Substitutions in a nanobody against an ArsR family regulator

The target is an ArsR family transcriptional regulator from Mesorhizobium, or possibly one domain of it: MVDDLDRRILTALQKNNRLSFAELAELVGSSAASCMRRVNKLRLDGVIVADISLVDPKALGKSLTVVVTVELDRERLDLVDDFKRAMRAAKEITQCYMVTGDADFVLIVAVEDVEAFDVFVKTKLYTNPNIRKFKSMIALDRVKFEPRVTV

The starting nanobody, numbered sequentially along its chain: QVQLQESGGGLVQAGGSLRLSCAASGTTISLYDAGWYRQAPGKEREFVATIDIGGRTNYADSVKGRFTISRDNAKNTVYLQMNSLKPEDTAVYYCAVFPSLLSDFYDYEIYWGQGTQVTVSS

The two are predicted to dock like this:
């Protein structure tokens, strides 16, 4: 379903989503009309899931990123969906992955400082009775953050 | 081995008061932050109140002004004073202790009590 022209379109849009269809057409070697139809179809098909702006967390006072690994109580696997729902609802969590290995989930949490992280843990994380324990690690440097995929 | 035992629950009429106690054994609670959580039938467990090792408190919006969390380190006990009770406060109340972020930022283990039933009748 995704052909070579679609792949060039996706590559261009992942670098700059503010291109006009005329600019896009010039970059990918097609017409503006073809690019418009293809981009519309890629959105309808869910290949392009969202158009968003990336914001510098420091500019908004979100100076602390914490990586959290969570271990759940394996006798209460009936509560996993409730846990996922709670994680989706917490605004402080920017990413949440159910993972293989010793931990069950990995969270990326963005807050303003350690005090705000403490409040998040007590009000949003501890309300999940199936947590056995978790580990938290302050991110010292965001070495790479590229929410794109190789096409 | 840390163990927590809640007491003080029961049946009370709306507008009444109850005081919950959480007695800890196997540790000294002055080393931990503590909290109260509750779970109504068919609902998810929710945050009620916390108190840190320095005495700073935090409350859910639904209980602010009505509930007071406190601790007595000499008795190794955490309390929840519940005033102006409403039928919506009906739940099993759980005591929890957890490491303070000020003392151990990396590795957390949570200890829960068994729960005490609070029923508020209209």
């Amino acid at each position: 379903m995704v052909d070579d022209l679609d792949r060039r379109i996706l590559t261009a849009l992942q670098k700059n989503n503010r291109l006009s269809f005329a600019e896009l057409a010039e970059l990918v070697g097609s017409s503006a009309a073809s690019c418009m139809r293809r981009v519309n179809k890629l959105r309808l098909d869910g290949v392009i899931v969202a158009d968003i702006s990336l914001v510098d967390p420091k500019a908004l006072g979100k100076s602390l990123t914490v990586v959290v690994t969570v271990e759940l109580d394996r006798e209460r696997l009936d509560l996993v969906d409730d846990f996922k729902r709670a994680m989706r609802a917490a605004k402080e969590i920017t990413q949440c992955y159910m993972v293989t290995g010793d931990a069950d989930f990995v969270l990326i949490v963005a807050v303003e400082d350690v005090e705000a992280f403490d409040v998040f843990v007590k009000t949003k994380l501890y309300t999940n009775p199936n947590i056995r324990k978790f580990k938290s690690m302050i991110a010292l440097d965001r070495v790479k953050f590229e929410p794109r995929v190789t096409v | 081995q840390v163990q927590l035992q809640e007491s003080g629950g029961g049946l009370v009429q709306a507008g009444g008061s109850l005081r919950l106690s959480c007695a800890a054994s196997g540790t000294t609670i002055s080393l931990y932050d503590a909290g109260w959580y509750r779970q109504a039938p068919g609902k998810e467990r929710e945050f009620v109140a916390t108190i840190d090792i320095g005495g700073r408190t935090n409350y859910a919006d639904s209980v602010k002004g009505r509930f007071t969390i406190s601790r007595d380190n000499a008795k190794n006990t955490v309390y929840l004073q519940m005033n102006s009770l409403k039928p919506e406060d009906t739940a099993v109340y759980y005591c929890a202790v957890f490491p303070s972020l000020l003392s151990d930022f990396y590795d957390y283990e949570i200890y829960w009590g068994q729960g005490t039933q609070v029923t508020v009748s209209s």

All structures and outcomes here are computed predictions, and none has been tested at the bench.

1. What happens when R56H+F105M changes CDR2 and CDR3 together? The nanobody is predicted to bind more weakly, so the starting design remains the current lead. In that design, Arg56 forms a salt bridge with the target's Glu115, while Phe105 rests against the target's Val114, Phe117 and Ile138. Histidine is shorter than arginine and mostly uncharged, and methionine has no ring. The variant cannot be placed reliably on the target, and either substitution could be responsible.

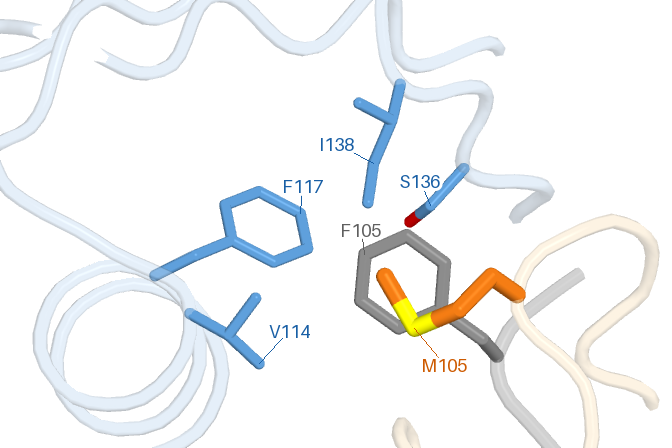
F105M beside the target's Val114, Phe117, Ser136 and Ile138, with the old side chain gray, the new one orange and target residues blue. These views use one predicted model apiece and draw its polar contacts as dashes; the text goes by what most predictions agree on, which may be fewer bonds.

2. How does D33S+F105T, in CDR1 and CDR3, compare? It brings a large predicted loss and is dropped. The binder's Asp33 normally makes a salt bridge with the target's Lys122, which neutral serine cannot do. Threonine, for its part, offers much less nonpolar surface than Phe105. No dependable arrangement of the complex emerges, and this trial alone cannot divide the loss between the substitutions.

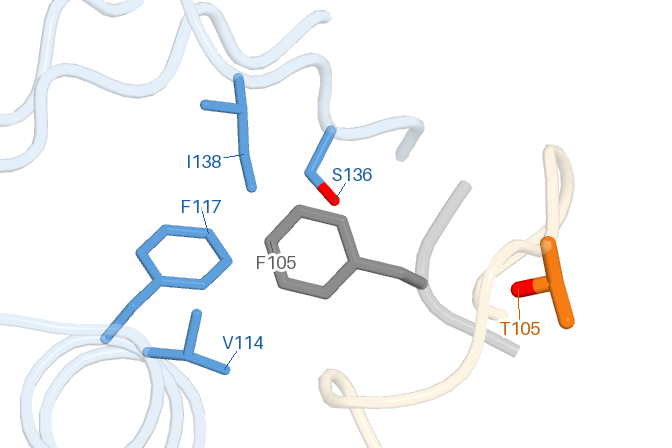
F105T, overlaid on the earlier design's pose, with the target's Val114, Phe117, Ser136 and Ile138.

3. Does E109M, which removes a charge from CDR3, make a difference? Predicted binding is essentially unchanged, and the current lead stays. The binder's Glu109 only grazes the target's Arg132 and Lys133, and methionine does the same. An acid near basic residues looks useful, but at such a loose contact it seems to contribute little.

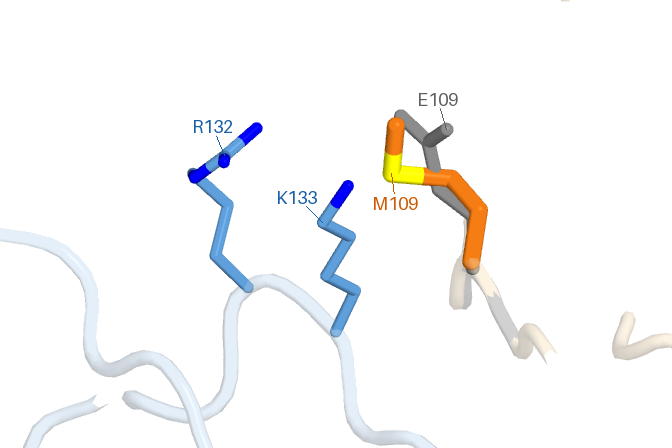
E109M with the target's Arg132 and Lys133.

4. What comes of putting lysines into CDR3 with L101K+Y108K? The result is a predicted loss, and neither is kept. The binder's Leu101 lies against the target's Phe117 and Asp118. Its Tyr108 leans on the target's Phe134, and their backbones share a hydrogen bond. Burying charge against these aromatic rings could be costly, but the variant's position is too uncertain to show which lysine matters.

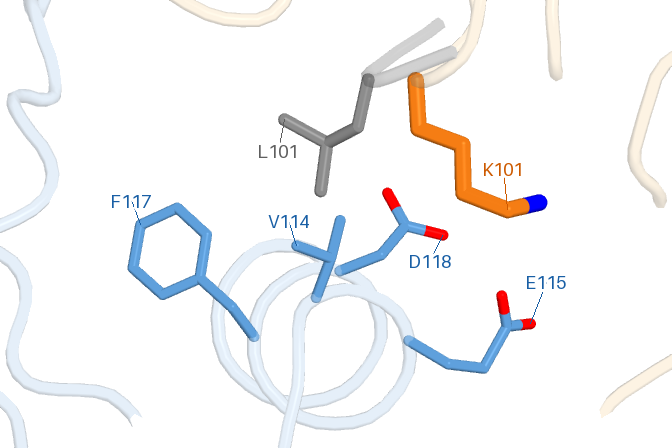
L101K with the target's Val114, Glu115, Phe117 and Asp118.

5. What if Y106F takes just a hydroxyl off a CDR3 ring? Predicted binding holds level, so tyrosine stays. The binder's Tyr106 lies along the target's Lys135 and Met137 and makes a backbone hydrogen bond with its Ser136. Phe106 gives these up and instead presses against Ser136, as does the neighboring Phe105. This stretch of CDR3 can apparently meet the target's strand in more than one way.

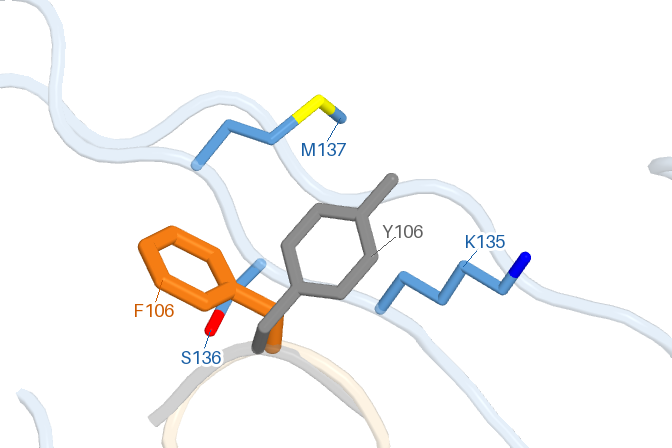
Y106F with the target's Lys135, Ser136 and Met137.

6. How does F98M, near the start of CDR3, fare? There is no appreciable predicted change, and it is not adopted. The binder's Phe98 sits against the target's Lys122 and Tyr126, and methionine reaches the same partners. A flexible nonpolar chain seems to fill this space about as well as a ring.

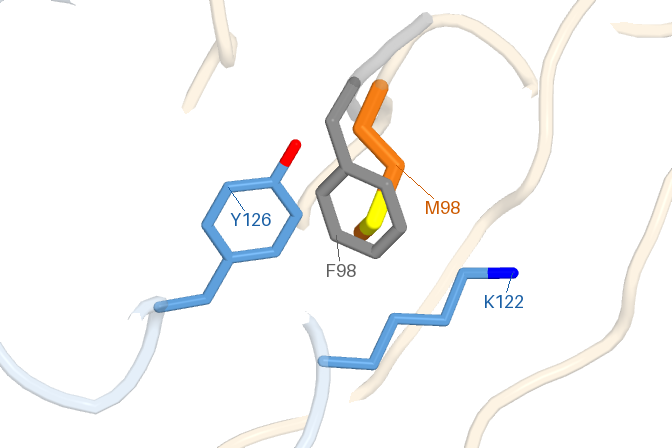
F98M with the target's Lys122 and Tyr126.

7. What does shrinking CDR3 side chains with F105G+E109S do? The variant is predicted to bind about as well as the current lead, which stands. Gly105 has no lasting contact with the target, giving up both the nonpolar packing of Phe105 and its backbone hydrogen bond to the target's Ser136. Ser109 brushes the target's Arg132 and Lys133, as glutamate did. Unless serine somehow compensates, the ring at 105 matters less than its contacts suggest.

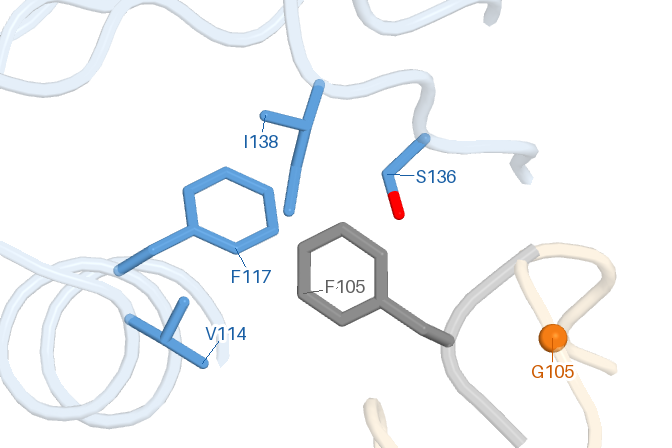
F105G with the target's Val114, Phe117, Ser136 and Ile138.

8. Where does D33V+R56H, in CDR1 and CDR2, leave the design? It is predicted to bind far more weakly and is set aside. Valine cannot reproduce the salt bridge from the binder's Asp33 to the target's Lys122, and histidine is a poor stand-in for Arg56 opposite the target's Glu115. The complex has no trustworthy geometry to inspect. Both large losses so far involve position 33, though each time with another substitution.

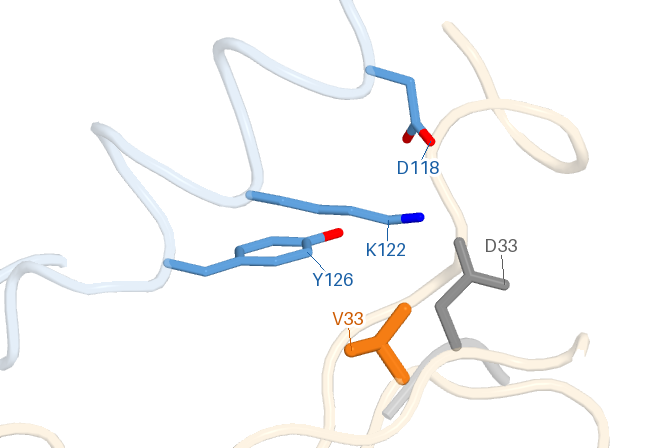
D33V with the target's Asp118, Lys122 and Tyr126.

9. What follows when F105T+Y106E replaces neighboring aromatics in CDR3? Predicted binding barely moves, and the current lead is retained. Thr105 makes no persistent contact, and Glu106 only skims the target's Phe134, Lys135 and Ser136, without the backbone hydrogen bond that tyrosine made. Since F105T is tolerated here, D33S becomes the likelier cause of the loss in trial 2.

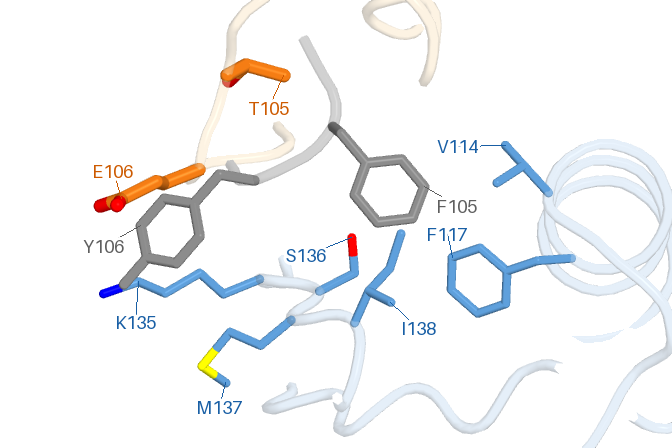
F105T+Y106E with the target's Val114, Phe117, Lys135, Ser136, Met137 and Ile138.

10. What is the effect of a new ring in CDR3, through D107Y? It yields neither a predicted gain nor a loss, so aspartate stays. The binder's Asp107 touches the target's Lys135, while tyrosine also lies along the target's Lys133 and hydrogen bonds to it. Meanwhile the binder's Phe105 trades its hydrogen bond with the target's Ser136 for simple packing. These changes may cancel, or may each be worth little.

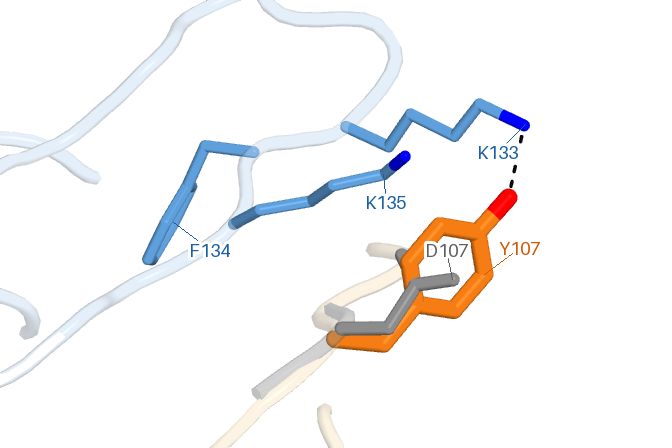
D107Y with the target's Lys133, Phe134 and Lys135.

11. How does R56T behave as a lone substitution in CDR2? This variant is predicted to bind more weakly, and arginine is kept. Threonine is short and neutral, so it cannot replace the salt bridge to the target's Glu115. With the variant's placement uncertain, that explanation remains an inference. It does fit both trials containing R56H, which suggests that the binder benefits from a long, positive side chain here.

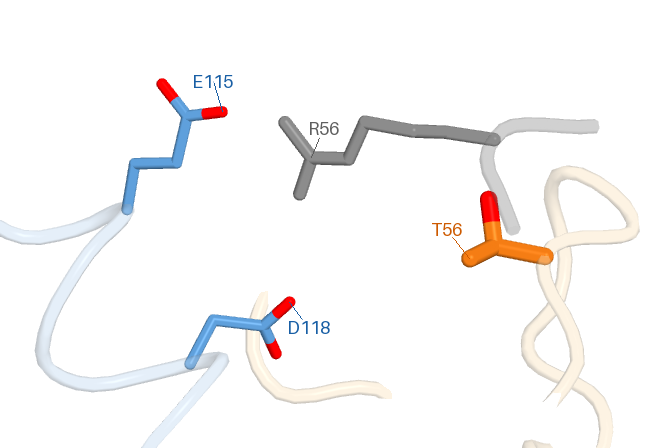
R56T with the target's Glu115 and Asp118.

12. What about F98I+E109Q, toward opposite ends of CDR3? The prediction is much the same as for the current lead, and neither substitution goes forward. Ile98 keeps the contacts with the target's Lys122 and Tyr126, again suggesting that a nonpolar side chain suffices. Gln109 adds a hydrogen bond to the backbone of the target's Arg132, while the binder's Tyr106 slips off the target's Lys135.

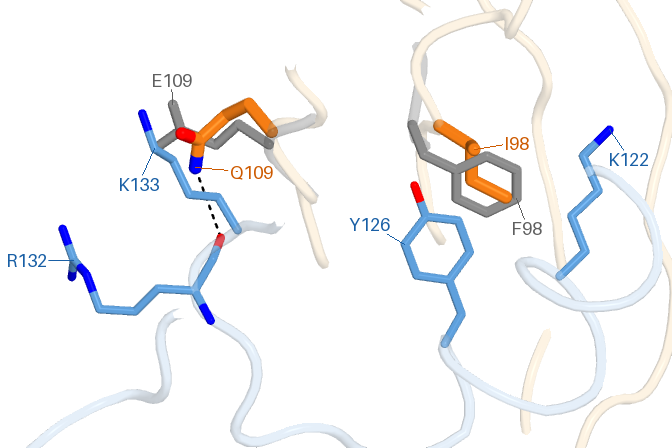
F98I+E109Q with the target's Lys122, Tyr126, Arg132 and Lys133.

13. Does Y106Q, an amide in place of a CDR3 ring, shift the outcome? Predicted binding is about equal, leaving the current lead in place. Gln106 makes only glancing contact with the target's Phe134 and Lys135, and the binder's Phe105 loses its hold on the target's Phe117 and Ser136. However, the binder's Asp107 gains salt bridges to the target's Lys133 and Lys135. The loop again seems to exchange one set of contacts for another.

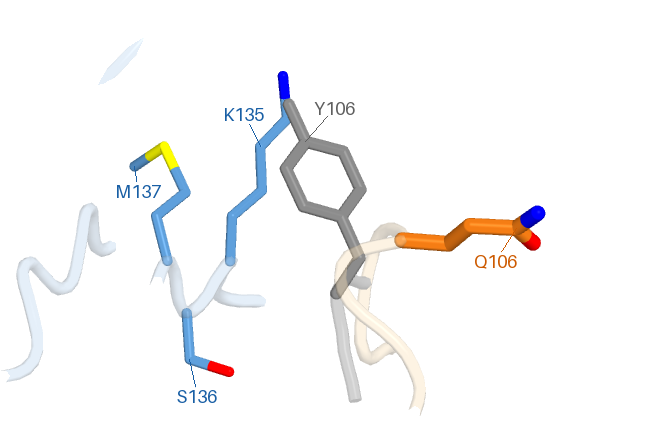
Y106Q with the target's Lys135, Ser136 and Met137.

14. What happens when N58L makes a CDR2 position nonpolar? The nanobody is predicted to bind more tightly, and this variant becomes the current lead. The binder's Asn58 scarcely reaches the target's Val119 and Thr123, whereas leucine settles against Val119. The side chains are similar in size, so the gain probably comes from chemistry: hydrocarbon suits a valine on the target's helix better than a polar amide does.

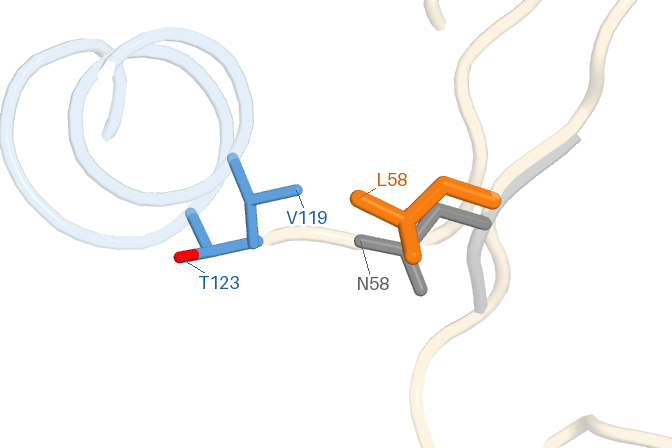
N58L with the target's Val119 and Thr123.

15. With Leu58 in place, what does the larger CDR3 ring of F105W do? It leaves predicted binding about where it was, and phenylalanine stays. In the current lead, Phe105 rests on the target's Phe117 and Ile138. Tryptophan loses that packing but preserves the backbone hydrogen bond to the target's Ser136. As with glycine and threonine, changing the size of this side chain appears to matter little.

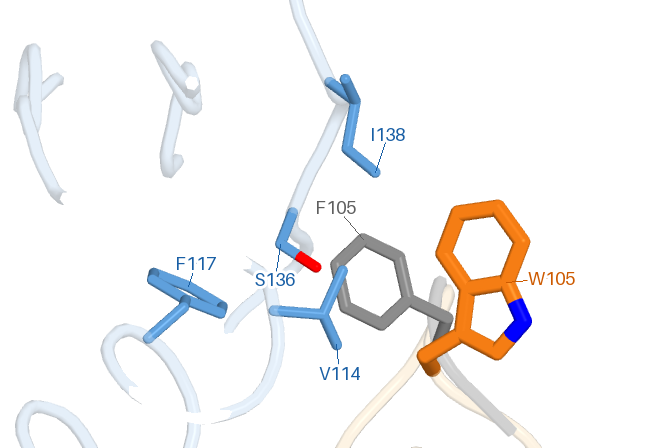
F105W with the target's Val114, Phe117, Ser136 and Ile138.

16. How does the CDR3 pair L101I+I110P turn out? It gives a predicted gain, and both substitutions join Leu58 in the current lead. Ile101 meets the target's Phe117 and Asp118, just as leucine did. Pro110 keeps the contact that Ile110 had with the target's Tyr126 but loses the one with its Ile131. The contacts therefore do not explain the gain. Proline and the beta-branched isoleucine both restrict the backbone and might steady the loop, but neither is tested alone.

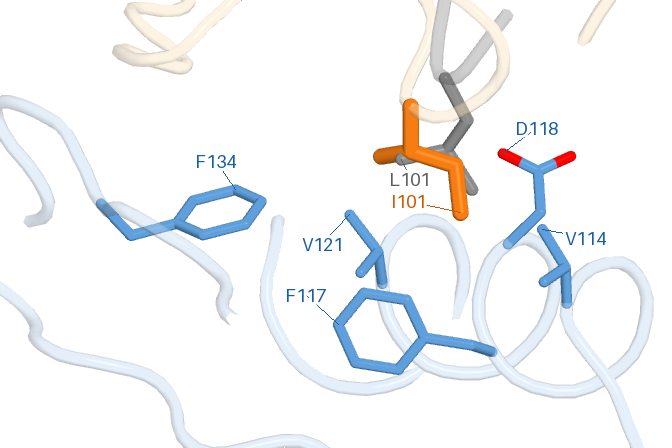
L101I with the target's Val114, Phe117, Asp118, Val121 and Phe134.

17. What does D33G in CDR1 do by itself? The predicted loss is large, so the current lead keeps aspartate. The binder's Asp33 pairs with the target's Lys122, despite lying near the like charge of the target's Asp118. Glycine has no stable contact at all, and a salt bridge regained between the binder's Arg56 and the target's Glu115 does not make up for it. Together with the serine and valine variants, this suggests that pairing with Lys122 far outweighs any repulsion from Asp118.

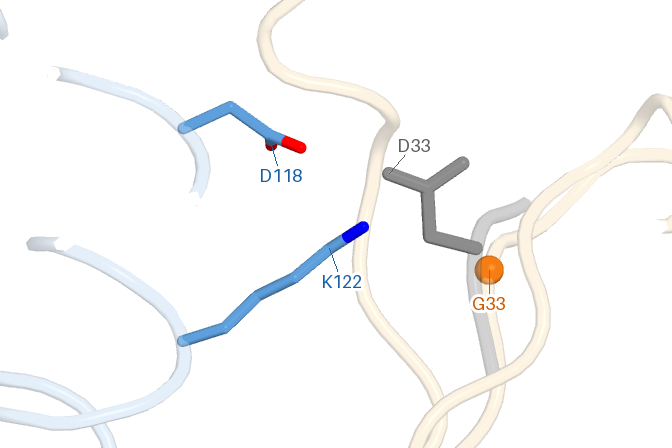
D33G with the target's Asp118 and Lys122.

18. What results from L31D, which adds an acid to CDR1? The variant is predicted to bind more tightly and takes over as the current lead. Neither leucine nor aspartate at this position makes sustained contact with the target, and elsewhere the binder's Ile101 loses its contact with the target's Phe117. An effect on loop shape or overall charge is possible, but the contacts offer no explanation.

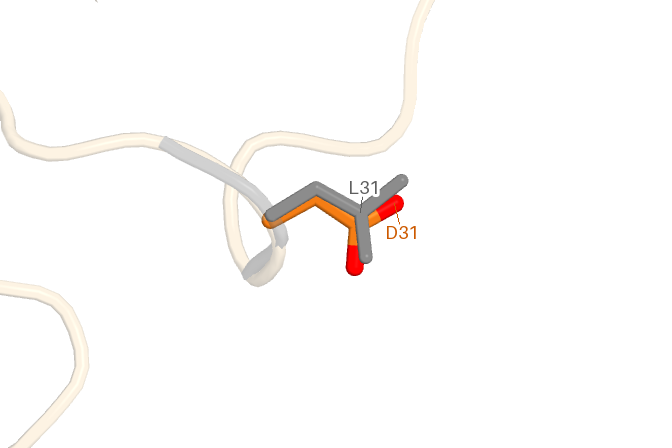
L31D, with no target residue near enough to be drawn.

The best design overall carries L31D+N58L+L101I+I110P. It is predicted to bind far more tightly than the starting nanobody, and its interface is modelled with confidence.

Its sequence is: QVQLQESGGGLVQAGGSLRLSCAASGTTISDYDAGWYRQAPGKEREFVATIDIGGRTLYADSVKGRFTISRDNAKNTVYLQMNSLKPEDTAVYYCAVFPSILSDFYDYEPYWGQGTQVTVSS

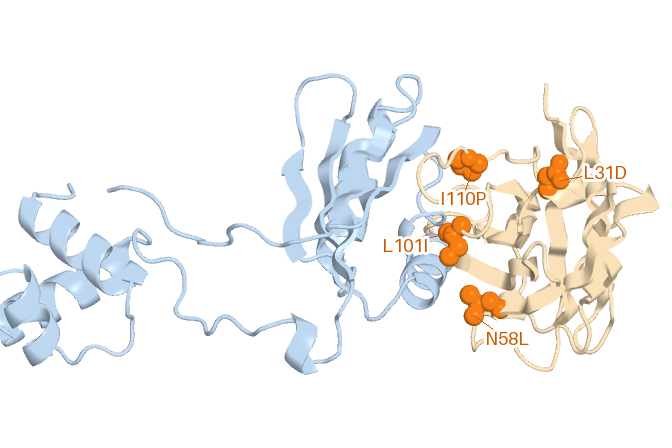
The whole final complex, with the target pale blue, the binder pale orange and the side chains that differ from the start as orange spheres.

So what does this target want from a binder? Above all, the predictions favor aspartate at binder position 33, facing the target's Lys122. Around that lysine and the nearby Tyr126, they favor a nonpolar side chain at binder position 98, whether aromatic or aliphatic, and at position 58 they favor leucine against the target's Val119. Arg56 is worth keeping, although its salt bridge to the target's Glu115 is absent from the final model. Ile101 and Pro110 are favored as a pair, and Asp31 for reasons that remain unclear.

The binder's framework also takes part, though no trial tests it: Tyr37 hydrogen bonds to the backbone of the target's Lys122, Phe47 rests on its Thr123, and Glu44 pairs with its Arg85. Along the target's strand from Arg132 to Ile138, CDR3 makes backbone hydrogen bonds, including one from Tyr108 to the target's Phe134. Binder positions 105, 106, 107 and 109 accept varied side chains there with little predicted effect. The predictions argue against removing the acid at 33, replacing Arg56 with a shorter neutral residue, or placing lysines at 101 and 108 together.